# Side-chain swaps in a nanobody against a Devosia VapC ribonuclease

The target is a VapC toxin family PIN domain ribonuclease from Devosia.

Target sequence: MILADTSAWINHWRTPNLRFARMLANQQIVMHPFVVGELATGSLKERHKTLLGLRRMYTLRPVAHDDVLDLMEARGLFSRGVGYMDLHLLAAALANPPVRIMTDDRRFGLVVGEFGLLA

Starting nanobody, numbered sequentially rather than by an antibody scheme: EVQLVESGGGTVQPGGSLRLSCEVSGTISFIFRMGWDRQAPGKQRELVATILFSGRTNYADSVKGRFAISRDKDKNTVYLEMNNLKPEDTAVYYCDVIAFGSGSRGATHSWGQGTQVTVSS

Predicted structure:
């Protein structure tokens, strides 16, 4: 099971990837509410159809805000060029083994890789 | 490697109490979550309770108010206090942990061998 971050979804839509498309069709991609939220702020082709499809995916429950902050402190994840939303995705994957993270963001990819979660 | 050893299971009458323990050992640098699942005969395994590294707890609705999860940070041990037990609580109870060590493997999810809890009327 793969949690794709916003960067991975945007890259797929710009430059379609057969591997990503197969994983999506086989229900191997899981969603996070914050990824839906970030994608929804953009210009989406066939917006209503696209959002309906995203909201119907198997969706991980967000980890509580204070637990994400505690994770950041416990693991020294500040000052590394990753955002609060990125850390929410990391926490959600940690809470749901064997979920791994797919990202095209280099800095987030390095952090995810340190946890052994990089797809 | 991580090893989990459950104890404290047994047979009790309805309304009784039990305390389960699980000792976690091995090469561990950080425990993200500890918890308990259970599996009754012919049913799927279900989540019972979890405790995060922060101390935050979560419970299945079927056990909320009757069960309490806690941990001993010094011993890497998690406990499940089970009160007002009902026949539907009869199951094998599995301790679980999400943790990672200093290796390249990252986070792992591990389970113990289970301990039987039987609530007989």
């Amino acid at each position: 099971m793969i949690l794709a971050d916003t960067s991975a979804w945007i890259n797929h839509w710009r430059t379609p990837n057969l591997r990503f498309a197969r994983m999506l069709a086989n229900q191997q991609i899981v969603m996070h509410p914050f990824v839906v939220g970030e994608l929804a702020t953009g210009s989406l082709k066939e917006r209503h159809k696209t959002l309906l499809g995203l909201r119907r995916m198997y969706t991980l429950r967000p980890v509580a805000h204070d637990d994400v902050l505690d994770l950041m402190e416990a693991r020294g994840l500040f000052s590394r060029g990753v955002g609060y939303m990125d850390l929410h995705l990391l926490a959600a994957a940690l809470a749901n083994p064997p979920v791994r993270i797919m990202t095209d963001d280099r800095r987030f990819g390095l952090v995810v890789g340190e946890f052994g979660l990089l797809a | 490697e991580v090893q989990l050893v459950e104890s404290g299971g047994g047979t009790v009458q309805p309304g009784g109490s039990l305390r389960l323990s699980c000792e976690v050992s091995g090469t561990i640098s950080f425990i993200f979550r500890m918890g308990w699942d259970r599996q009754a005969p012919g049913k799927q395994r279900e989540l019972v309770a979890t405790i995060l590294f922060s101390g935050r707890t979560n419970y299945a609705d079927s056990v909320k108010g009757r069960f309490a999860i806690s941990r001993d940070k010094d011993k890497n041990t998690v406990y499940l206090e089970m009160n007002n037990l009902k026949p539907e609580d009869t199951a094998v109870y599995y301790c679980d942990v999400i943790a990672f060590g200093s290796g390249s493997r990252g986070a792992t999810h591990s389970w113990g061998q289970g301990t039987q809890v039987t609530v007989s009327s």

All structures and binding outcomes here come from computation, not measurement.

## Asn58→Tyr

Which direction does predicted binding move with Asn58→Tyr in the binder's CDR2?

Downward. Asn58 has no steady contact with the target, and with tyrosine the model cannot settle on a binding position. The contacts leave the loss unexplained, and the starting design remains the current lead.

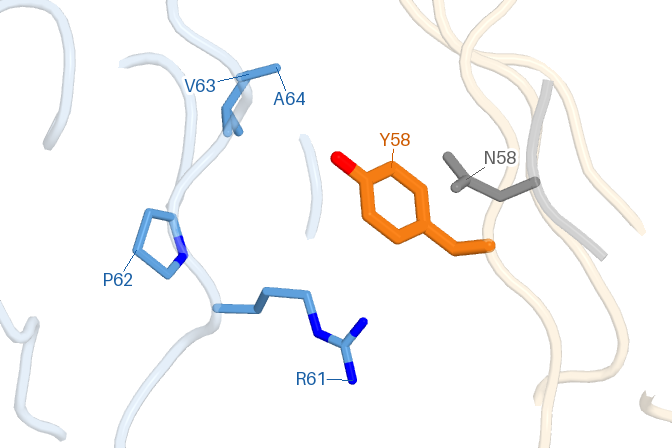
Asn58→Tyr near target Arg61 to Ala64, with the old side chain gray, the new one orange and the target's residues blue. Throughout, dashed lines are the polar contacts of just the one model drawn; only those that persist from model to model count as bonds in the text.

## Phe30→Arg, Phe32→Gln and Phe53→Tyr

Were the binder to carry Phe30→Arg, Phe32→Gln and Phe53→Tyr, how would it fare against the current lead?

Worse by prediction, and no reliable complex emerges. In CDR1, Phe30 lies against target Leu71, Ala74 and Arg75, and Phe32 against Leu94 and Ala95. CDR2's Phe53 meets target Asp70 and Leu71. More polar replacements probably suit this largely hydrophobic surface poorly, though no single swap can be blamed.

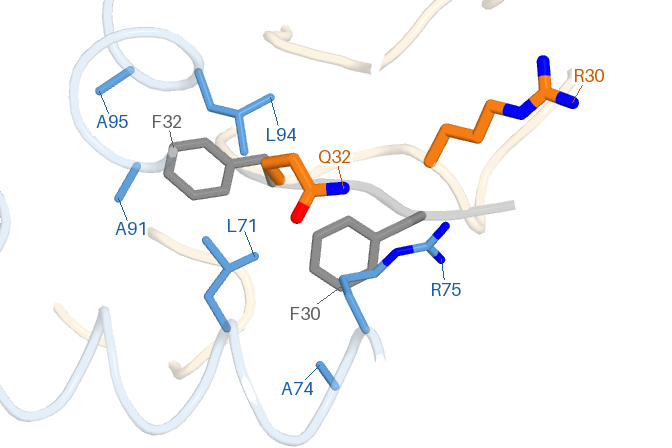
Phe30→Arg and Phe32→Gln laid onto the earlier pose, near target Leu71, Arg75 and Leu94.

## Arg105→Pro

What is the binding outcome of Arg105→Pro in CDR3?

A predicted reduction. Arg105 only grazes target Gly116, and the proline variant has no dependable placement. Proline restricts the backbone and may reshape the loop, but the contacts give no clear cause.

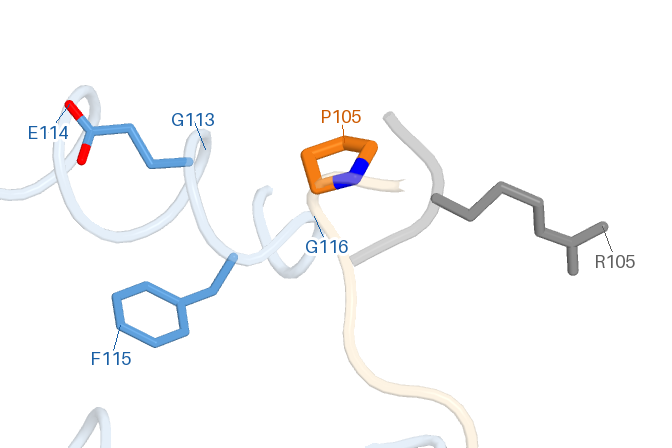
Arg105→Pro laid onto the earlier pose, near target Gly113 to Gly116.

## Phe53→Ser and Arg105→Pro

Does the design with Phe53→Ser and Arg105→Pro retain, exceed or fall short of the current lead's binding?

It is predicted to exceed it by far, and becomes the current lead. Where Phe53 rested against target Asp70 and Leu71, serine hydrogen-bonds to Asp67 and Asp70, and its backbone also bonds to Asp67. Pro105 gains a backbone hydrogen bond to target Arg75, and binder Phe30 now reaches Asp70.

A small hydroxyl side chain plausibly suits these carboxylates better than a ring does. Since the proline alone lost ground, the gain seems to need Ser53, although the two swaps may cooperate.

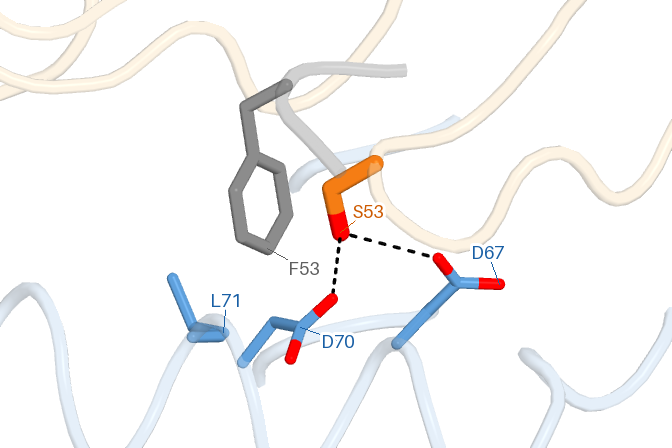
Phe53→Ser beside target Asp67, Asp70 and Leu71.

## Arg56→Lys, Ile98→Val and Phe100→Arg

With Arg56→Lys, Ile98→Val and Phe100→Arg, does binding to the target drop?

Yes, it is predicted to drop sharply, leaving no trustworthy pose. In the current lead, CDR2's Arg56 touches target Ala64. In CDR3, Ile98 meets target Leu94 and Pro97, while Phe100 nestles among Leu71, Arg75, Leu94 and Phe115. The likeliest culprit is Arg100, which would put a positive charge among hydrophobic residues and beside another arginine.

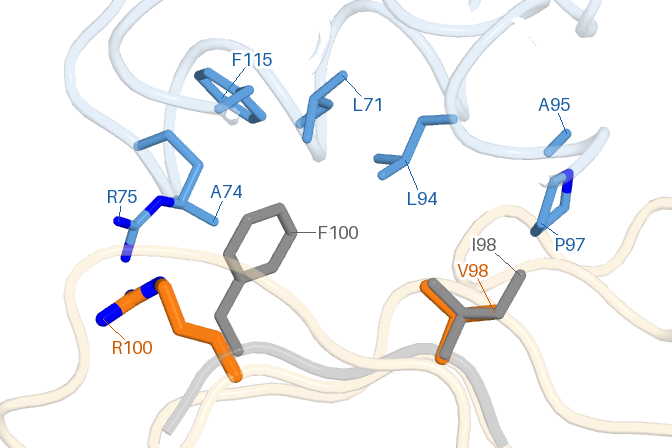
Phe100→Arg and Ile98→Val laid onto the earlier pose, near target Leu71, Arg75, Leu94, Pro97 and Phe115.

## Ser29→Val, Phe30→Leu and Leu52→Ala

Will Ser29→Val, Phe30→Leu and Leu52→Ala let the binder engage the target more strongly?

No, much less strongly by prediction, and its position becomes uncertain. Ser29 only brushes target Arg75, but Phe30 covers Asp70, Leu71 and Ala74, and CDR2's Leu52 leans on Asp67. Shrinking the latter two side chains may leave gaps, so staying hydrophobic is perhaps not enough.

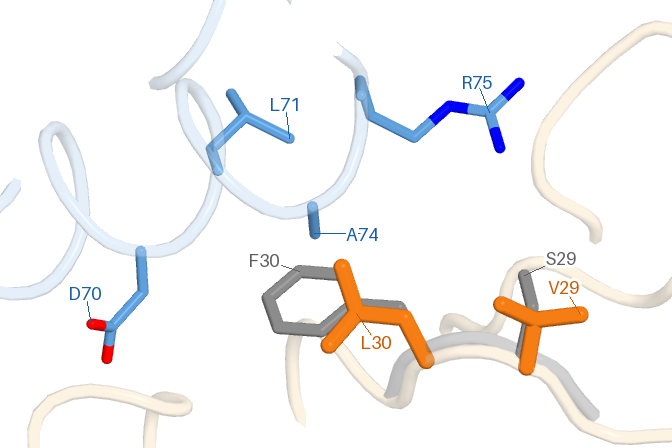
Phe30→Leu and Ser29→Val laid onto the earlier pose, near target Asp70, Leu71, Ala74 and Arg75.

## Phe30→Arg, Asn58→Gln and Ile98→Asp

Which way does predicted binding go with Phe30→Arg, Asn58→Gln and Ile98→Asp?

Steeply downward, with no settled complex. Charges replace Phe30, beside target Leu71, and Ile98, beside Leu94 and Pro97. Burying them would probably be costly. The longer glutamine may also upset the hydrogen bond that Asn58 makes to target Arg61 in the current lead.

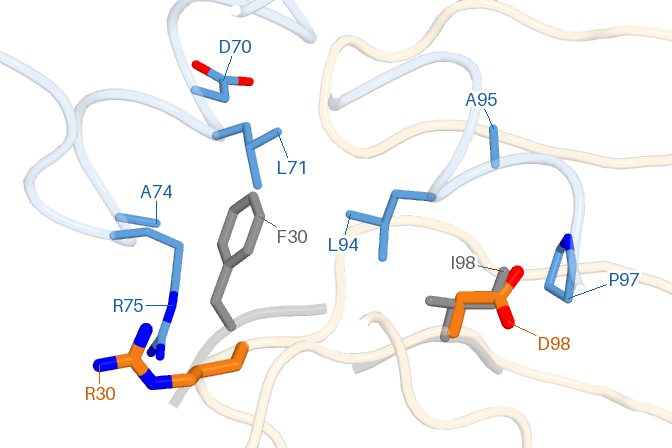
Phe30→Arg and Ile98→Asp laid onto the earlier pose, near target Leu71, Ala74, Leu94 and Pro97.

## Gly106→Phe

How would a binder carrying Gly106→Phe in CDR3 compare with the current lead?

It is predicted to bind less well. Glycine scarcely reaches target Glu114 and Phe115, whereas phenylalanine lies against both and against Gly116. The added contact does not pay off, possibly because the loop accommodates so large a ring poorly.

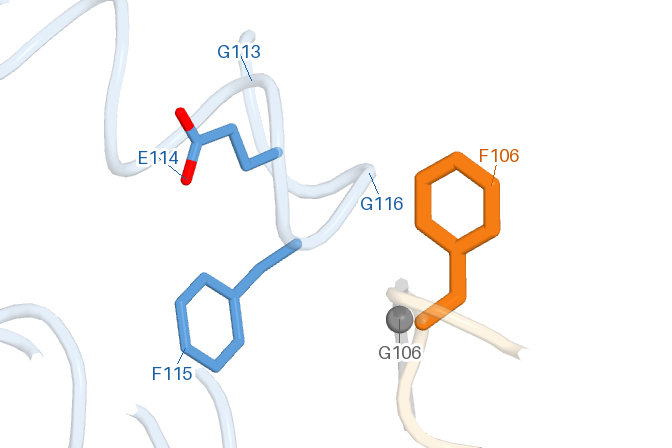
Gly106→Phe beside target Glu114, Phe115 and Gly116.

## Phe32→Ile, Ser53→His and Asn58→Gln

What happens to binding with Phe32→Ile, Ser53→His and Asn58→Gln?

A large reduction is predicted, and no convincing pose remains. Phe32 fills a hydrophobic patch of target Leu71, Ala91, Leu94 and Ala95, which isoleucine may cover less fully. Histidine could crowd target Asp67 and Asp70 where serine fits, and Asn58's bond to Arg61 is again at risk. Their effects cannot be separated.

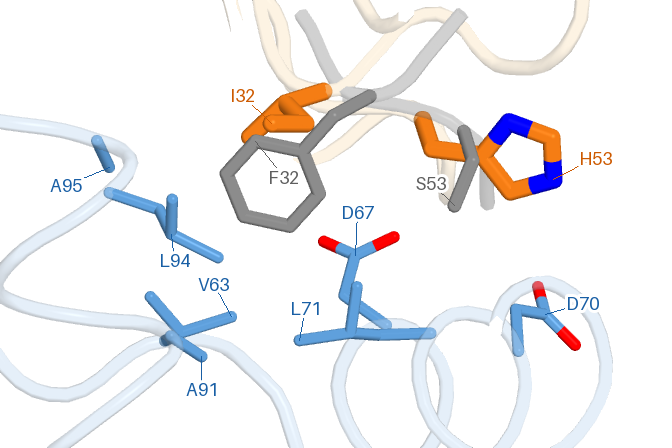
Phe32→Ile and Ser53→His near target Asp67, Asp70, Leu71 and Leu94.

## Ser54→Gly, Arg56→Lys and Asn58→Gly

Does a CDR2 with Ser54→Gly, Arg56→Lys and Asn58→Gly match, beat or trail the current lead?

It trails far behind in predicted binding, and the binder cannot be placed reliably. Ser54 touches target Asp66 and hydrogen-bonds to Asp67 through side chain and backbone. Arg56 meets target Ala64, and Asn58 bonds to Arg61. The glycines remove side-chain contacts and may leave the loop too loose.

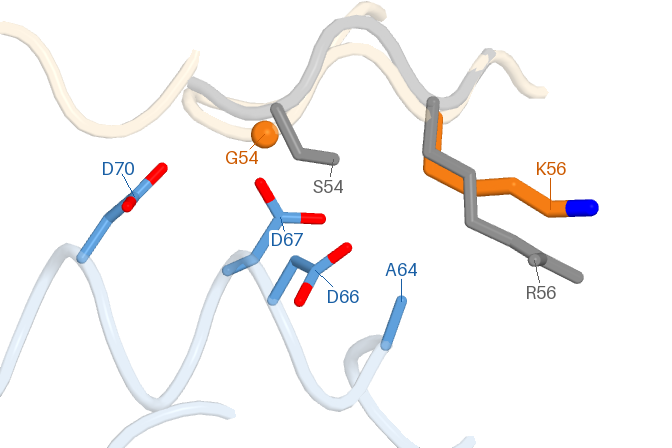
Ser54→Gly and Arg56→Lys laid onto the earlier pose, near target Ala64, Asp66 and Asp67.

## Phe32→Tyr and Ser54→Thr

Does binding fall with Phe32→Tyr and Ser54→Thr?

Yes, the predicted fall is large, and the pose becomes doubtful. Both swaps look conservative, but tyrosine brings a hydroxyl into the hydrophobic patch around target Leu71 and Leu94. Threonine adds a branch where Ser54 sits close to target Asp66 and Asp67. Either site may lack the room.

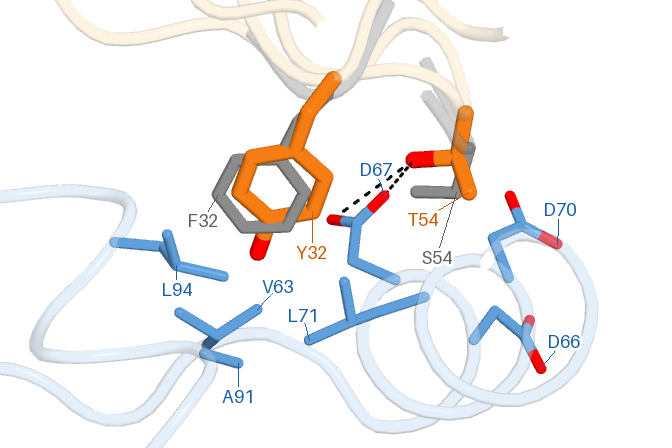
Phe32→Tyr and Ser54→Thr near target Asp66, Asp67, Leu71 and Leu94.

## Ser54→Arg and Ala107→Gly

Will Ser54→Arg and Ala107→Gly tighten the binder's hold?

No, the modelled hold is weaker. Arg54 keeps the backbone bond to target Asp67 and trades serine's side-chain bond for a salt bridge with Asp70. In CDR3, position 107 goes from grazing target Leu94 to grazing Arg75, and binder Arg33 gains contact with Ala95.

However, neighboring Ser53 loses its backbone bond to Asp67 and its hold on Asp70. The salt bridge may cost more than it brings, though the glycine could also contribute.

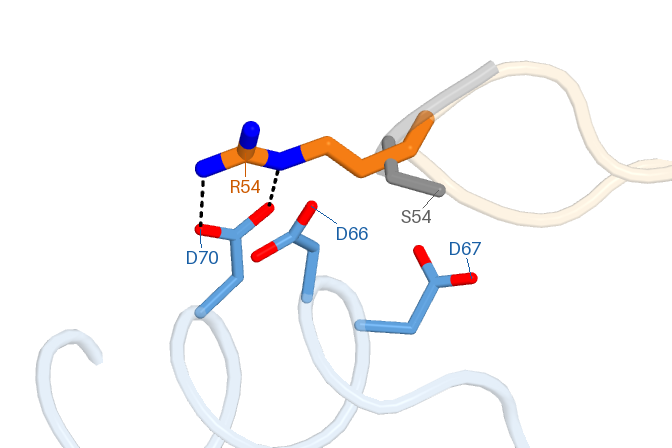
Ser54→Arg beside target Asp66, Asp67 and Asp70.

## Ile98→Val and Gly106→Ala

In which direction do Ile98→Val and Gly106→Ala move predicted binding?

Strongly upward, making this design the current lead. Val98 keeps isoleucine's contacts with target Leu94 and Pro97. Position 106, previously only brushing the target, forms a backbone-to-backbone hydrogen bond with Glu114. Binder Phe32 gains contact with target Asp67, and Arg33 with Ala95 and Pro97, while Ser53 sits less snugly against Asp70.

Alanine may steady the loop without phenylalanine's bulk, and valine may allow a closer approach. Neither is tested alone, so the credit is shared.

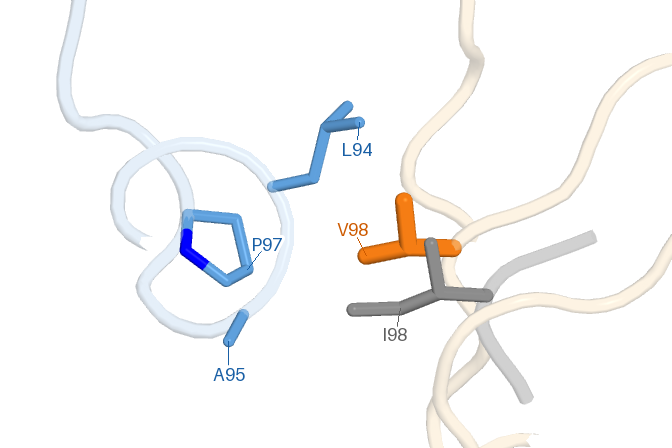
Ile98→Val beside target Leu94, Ala95 and Pro97.

## Ala107→Ile

Were the binder to carry Ala107→Ile, how would it fare relative to the current lead?

It is expected to fare far worse. In the current lead, Ala107 pairs its backbone with that of target Phe115. Isoleucine presses against target Leu94 and Phe115, but that hydrogen bond disappears, as does Ala106's bond to Glu114. The branched side chain seems to push the backbones apart.

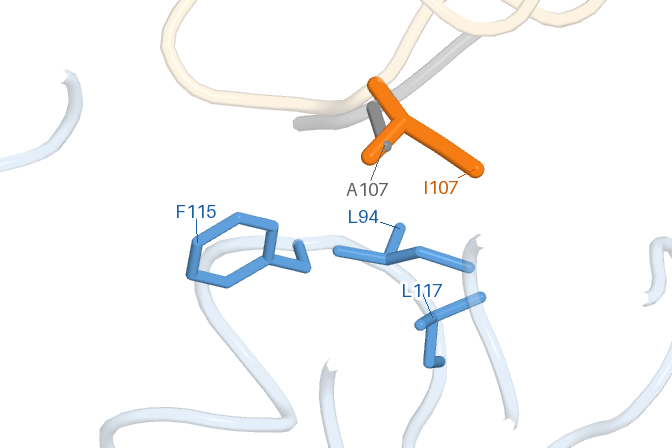
Ala107→Ile beside target Leu94, Phe115 and Leu117.

## Ser54→Ala

What is the binding outcome of Ser54→Ala?

A predicted improvement, and the swap joins the current lead. Alanine gives up serine's side-chain hydrogen bond to target Asp67, but keeps the backbone bond and fits against Asp66 and Asp67. Binder Leu52 also reaches target Ala95. The hydroxyl appears dispensable, perhaps because its bond does not repay the cost of shedding water.

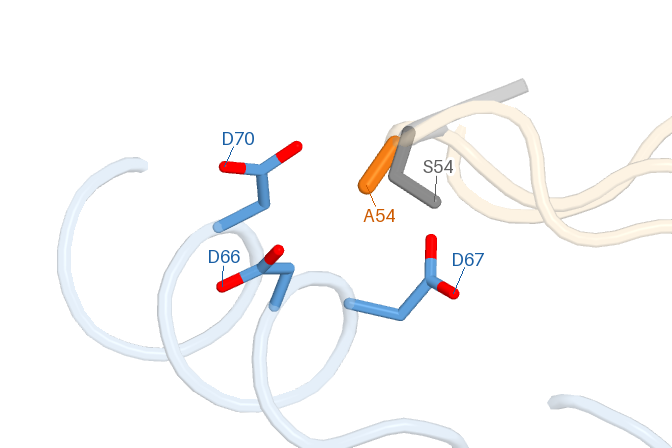
Ser54→Ala beside target Asp66, Asp67 and Asp70.

## Arg33→Tyr

Does the Arg33→Tyr variant retain, exceed or fall short of the current lead's binding?

It is expected to fall far short, with no credible pose. CDR1's Arg33 hydrogen-bonds to the backbone of target Ala95 and lies along Ala95 and Pro97. A rigid tyrosine probably cannot reproduce the reach and bonding geometry of arginine. As the only swap, it accounts for the loss.

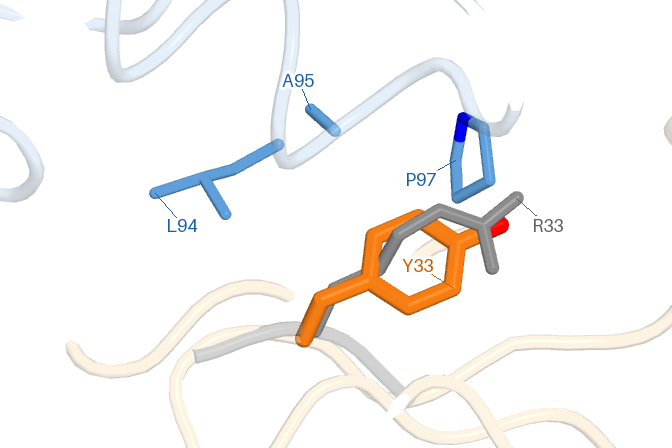
Arg33→Tyr beside target Leu94, Ala95 and Pro97.

## Arg56→Gly, Asn58→Tyr and Gly101→Leu

With Arg56→Gly, Asn58→Tyr and Gly101→Leu, does binding drop?

No, it is predicted to climb, and all three swaps enter the current lead. Position 56 exchanges contact with target Ala64 for a backbone hydrogen bond to Asp67. Binder Gly55 bonds to Asp67 too, and Ala54 reaches Asp70. Tyr58 rests against target Arg61 in place of asparagine's hydrogen bond. CDR3's position 101 has no steady contact before or after.

Glycine may let CDR2 curl around the carboxylate, though no swap is isolated. Tyr58 hurt in the starting design, so its effect may depend on its neighbors.

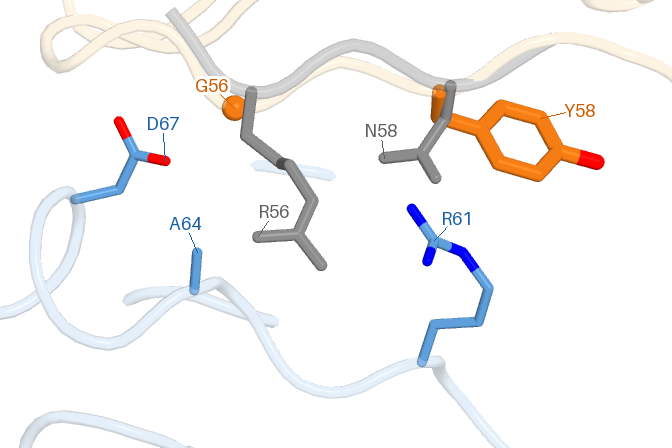
Arg56→Gly and Asn58→Tyr beside target Arg61, Ala64 and Asp67.

## Phe32→Ser and Gly56→Ser

Will Phe32→Ser and Gly56→Ser let the binder engage the target more strongly?

No, far less strongly in the prediction, which yields no dependable complex. Serine is too small and polar to replace Phe32 across target Asp67, Leu71, Ala91, Leu94 and Ala95, and probably leaves a cavity. A side chain at 56 may also disturb the turn that bonds to Asp67.

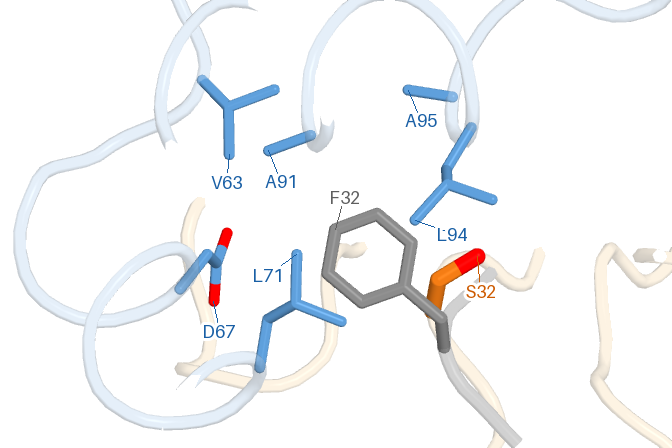
Phe32→Ser near target Leu71, Ala91, Leu94 and Ala95.

## Ala54→Ser, Gly56→Arg and Tyr58→Asn

Which direction does predicted binding take with Ala54→Ser, Gly56→Arg and Tyr58→Asn?

Downward, so the current lead stands. With these starting residues restored, Ser54 and Ser53 regain side-chain bonds to target Asp67, but positions 55 and 56 lose their backbone bonds to it. Alanine's close fit is gone, Arg56 returns to target Ala64, and Asn58 hardly reaches Arg61. This suggests that the loop's backbone holds Asp67 better than added hydroxyls do.

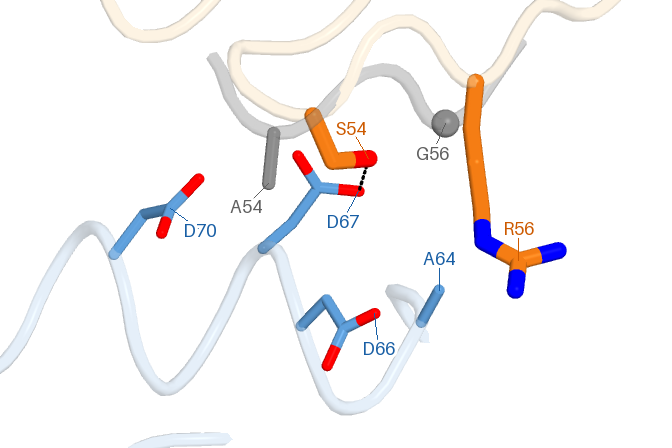
Ala54→Ser and Gly56→Arg beside target Ala64, Asp66, Asp67 and Asp70.

## The resulting design and what the target wants

The best design carries Phe53→Ser, Ser54→Ala, Arg56→Gly, Asn58→Tyr, Ile98→Val, Gly101→Leu, Arg105→Pro and Gly106→Ala. It is predicted to bind far better than the start, with a confidently modelled interface.

Its sequence: EVQLVESGGGTVQPGGSLRLSCEVSGTISFIFRMGWDRQAPGKQRELVATILSAGGTYYADSVKGRFAISRDKDKNTVYLEMNNLKPEDTAVYYCDVVAFLSGSPAATHSWGQGTQVTVSS

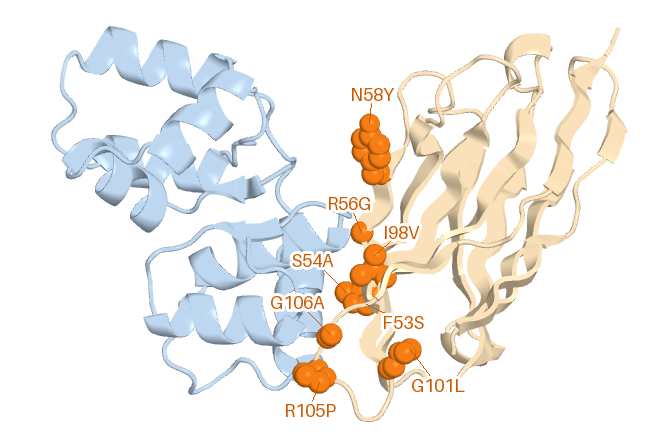
The whole final complex, with the target pale blue, the binder pale orange and the side chains that differ from the start as orange spheres.

On the target's hydrophobic surface around Leu71, Ala74, Leu94, Ala95 and Phe115, the predictions favor phenylalanine at binder positions 30, 32 and 100. Every design replacing one loses ground, though always alongside other swaps. Nearby, they favor a compact hydrophobic residue at 98 and arginine at 33, which reaches the backbone of target Ala95.

At target Asp67 and Asp70, they favor Leu52 followed by a run of small residues, Ser53, Ala54, Gly55 and Gly56, whose backbone hydrogen-bonds to Asp67. In that setting, binder Tyr58 can rest against target Arg61. Along target Glu114 and Phe115, they favor alanines at 106 and 107 that let the backbones pair.

The predictions argue against charged or polar groups on the hydrophobic surface, bulk at binder positions 53, 54, 106 and 107, and swaps that buy a side-chain contact at the expense of backbone hydrogen bonds.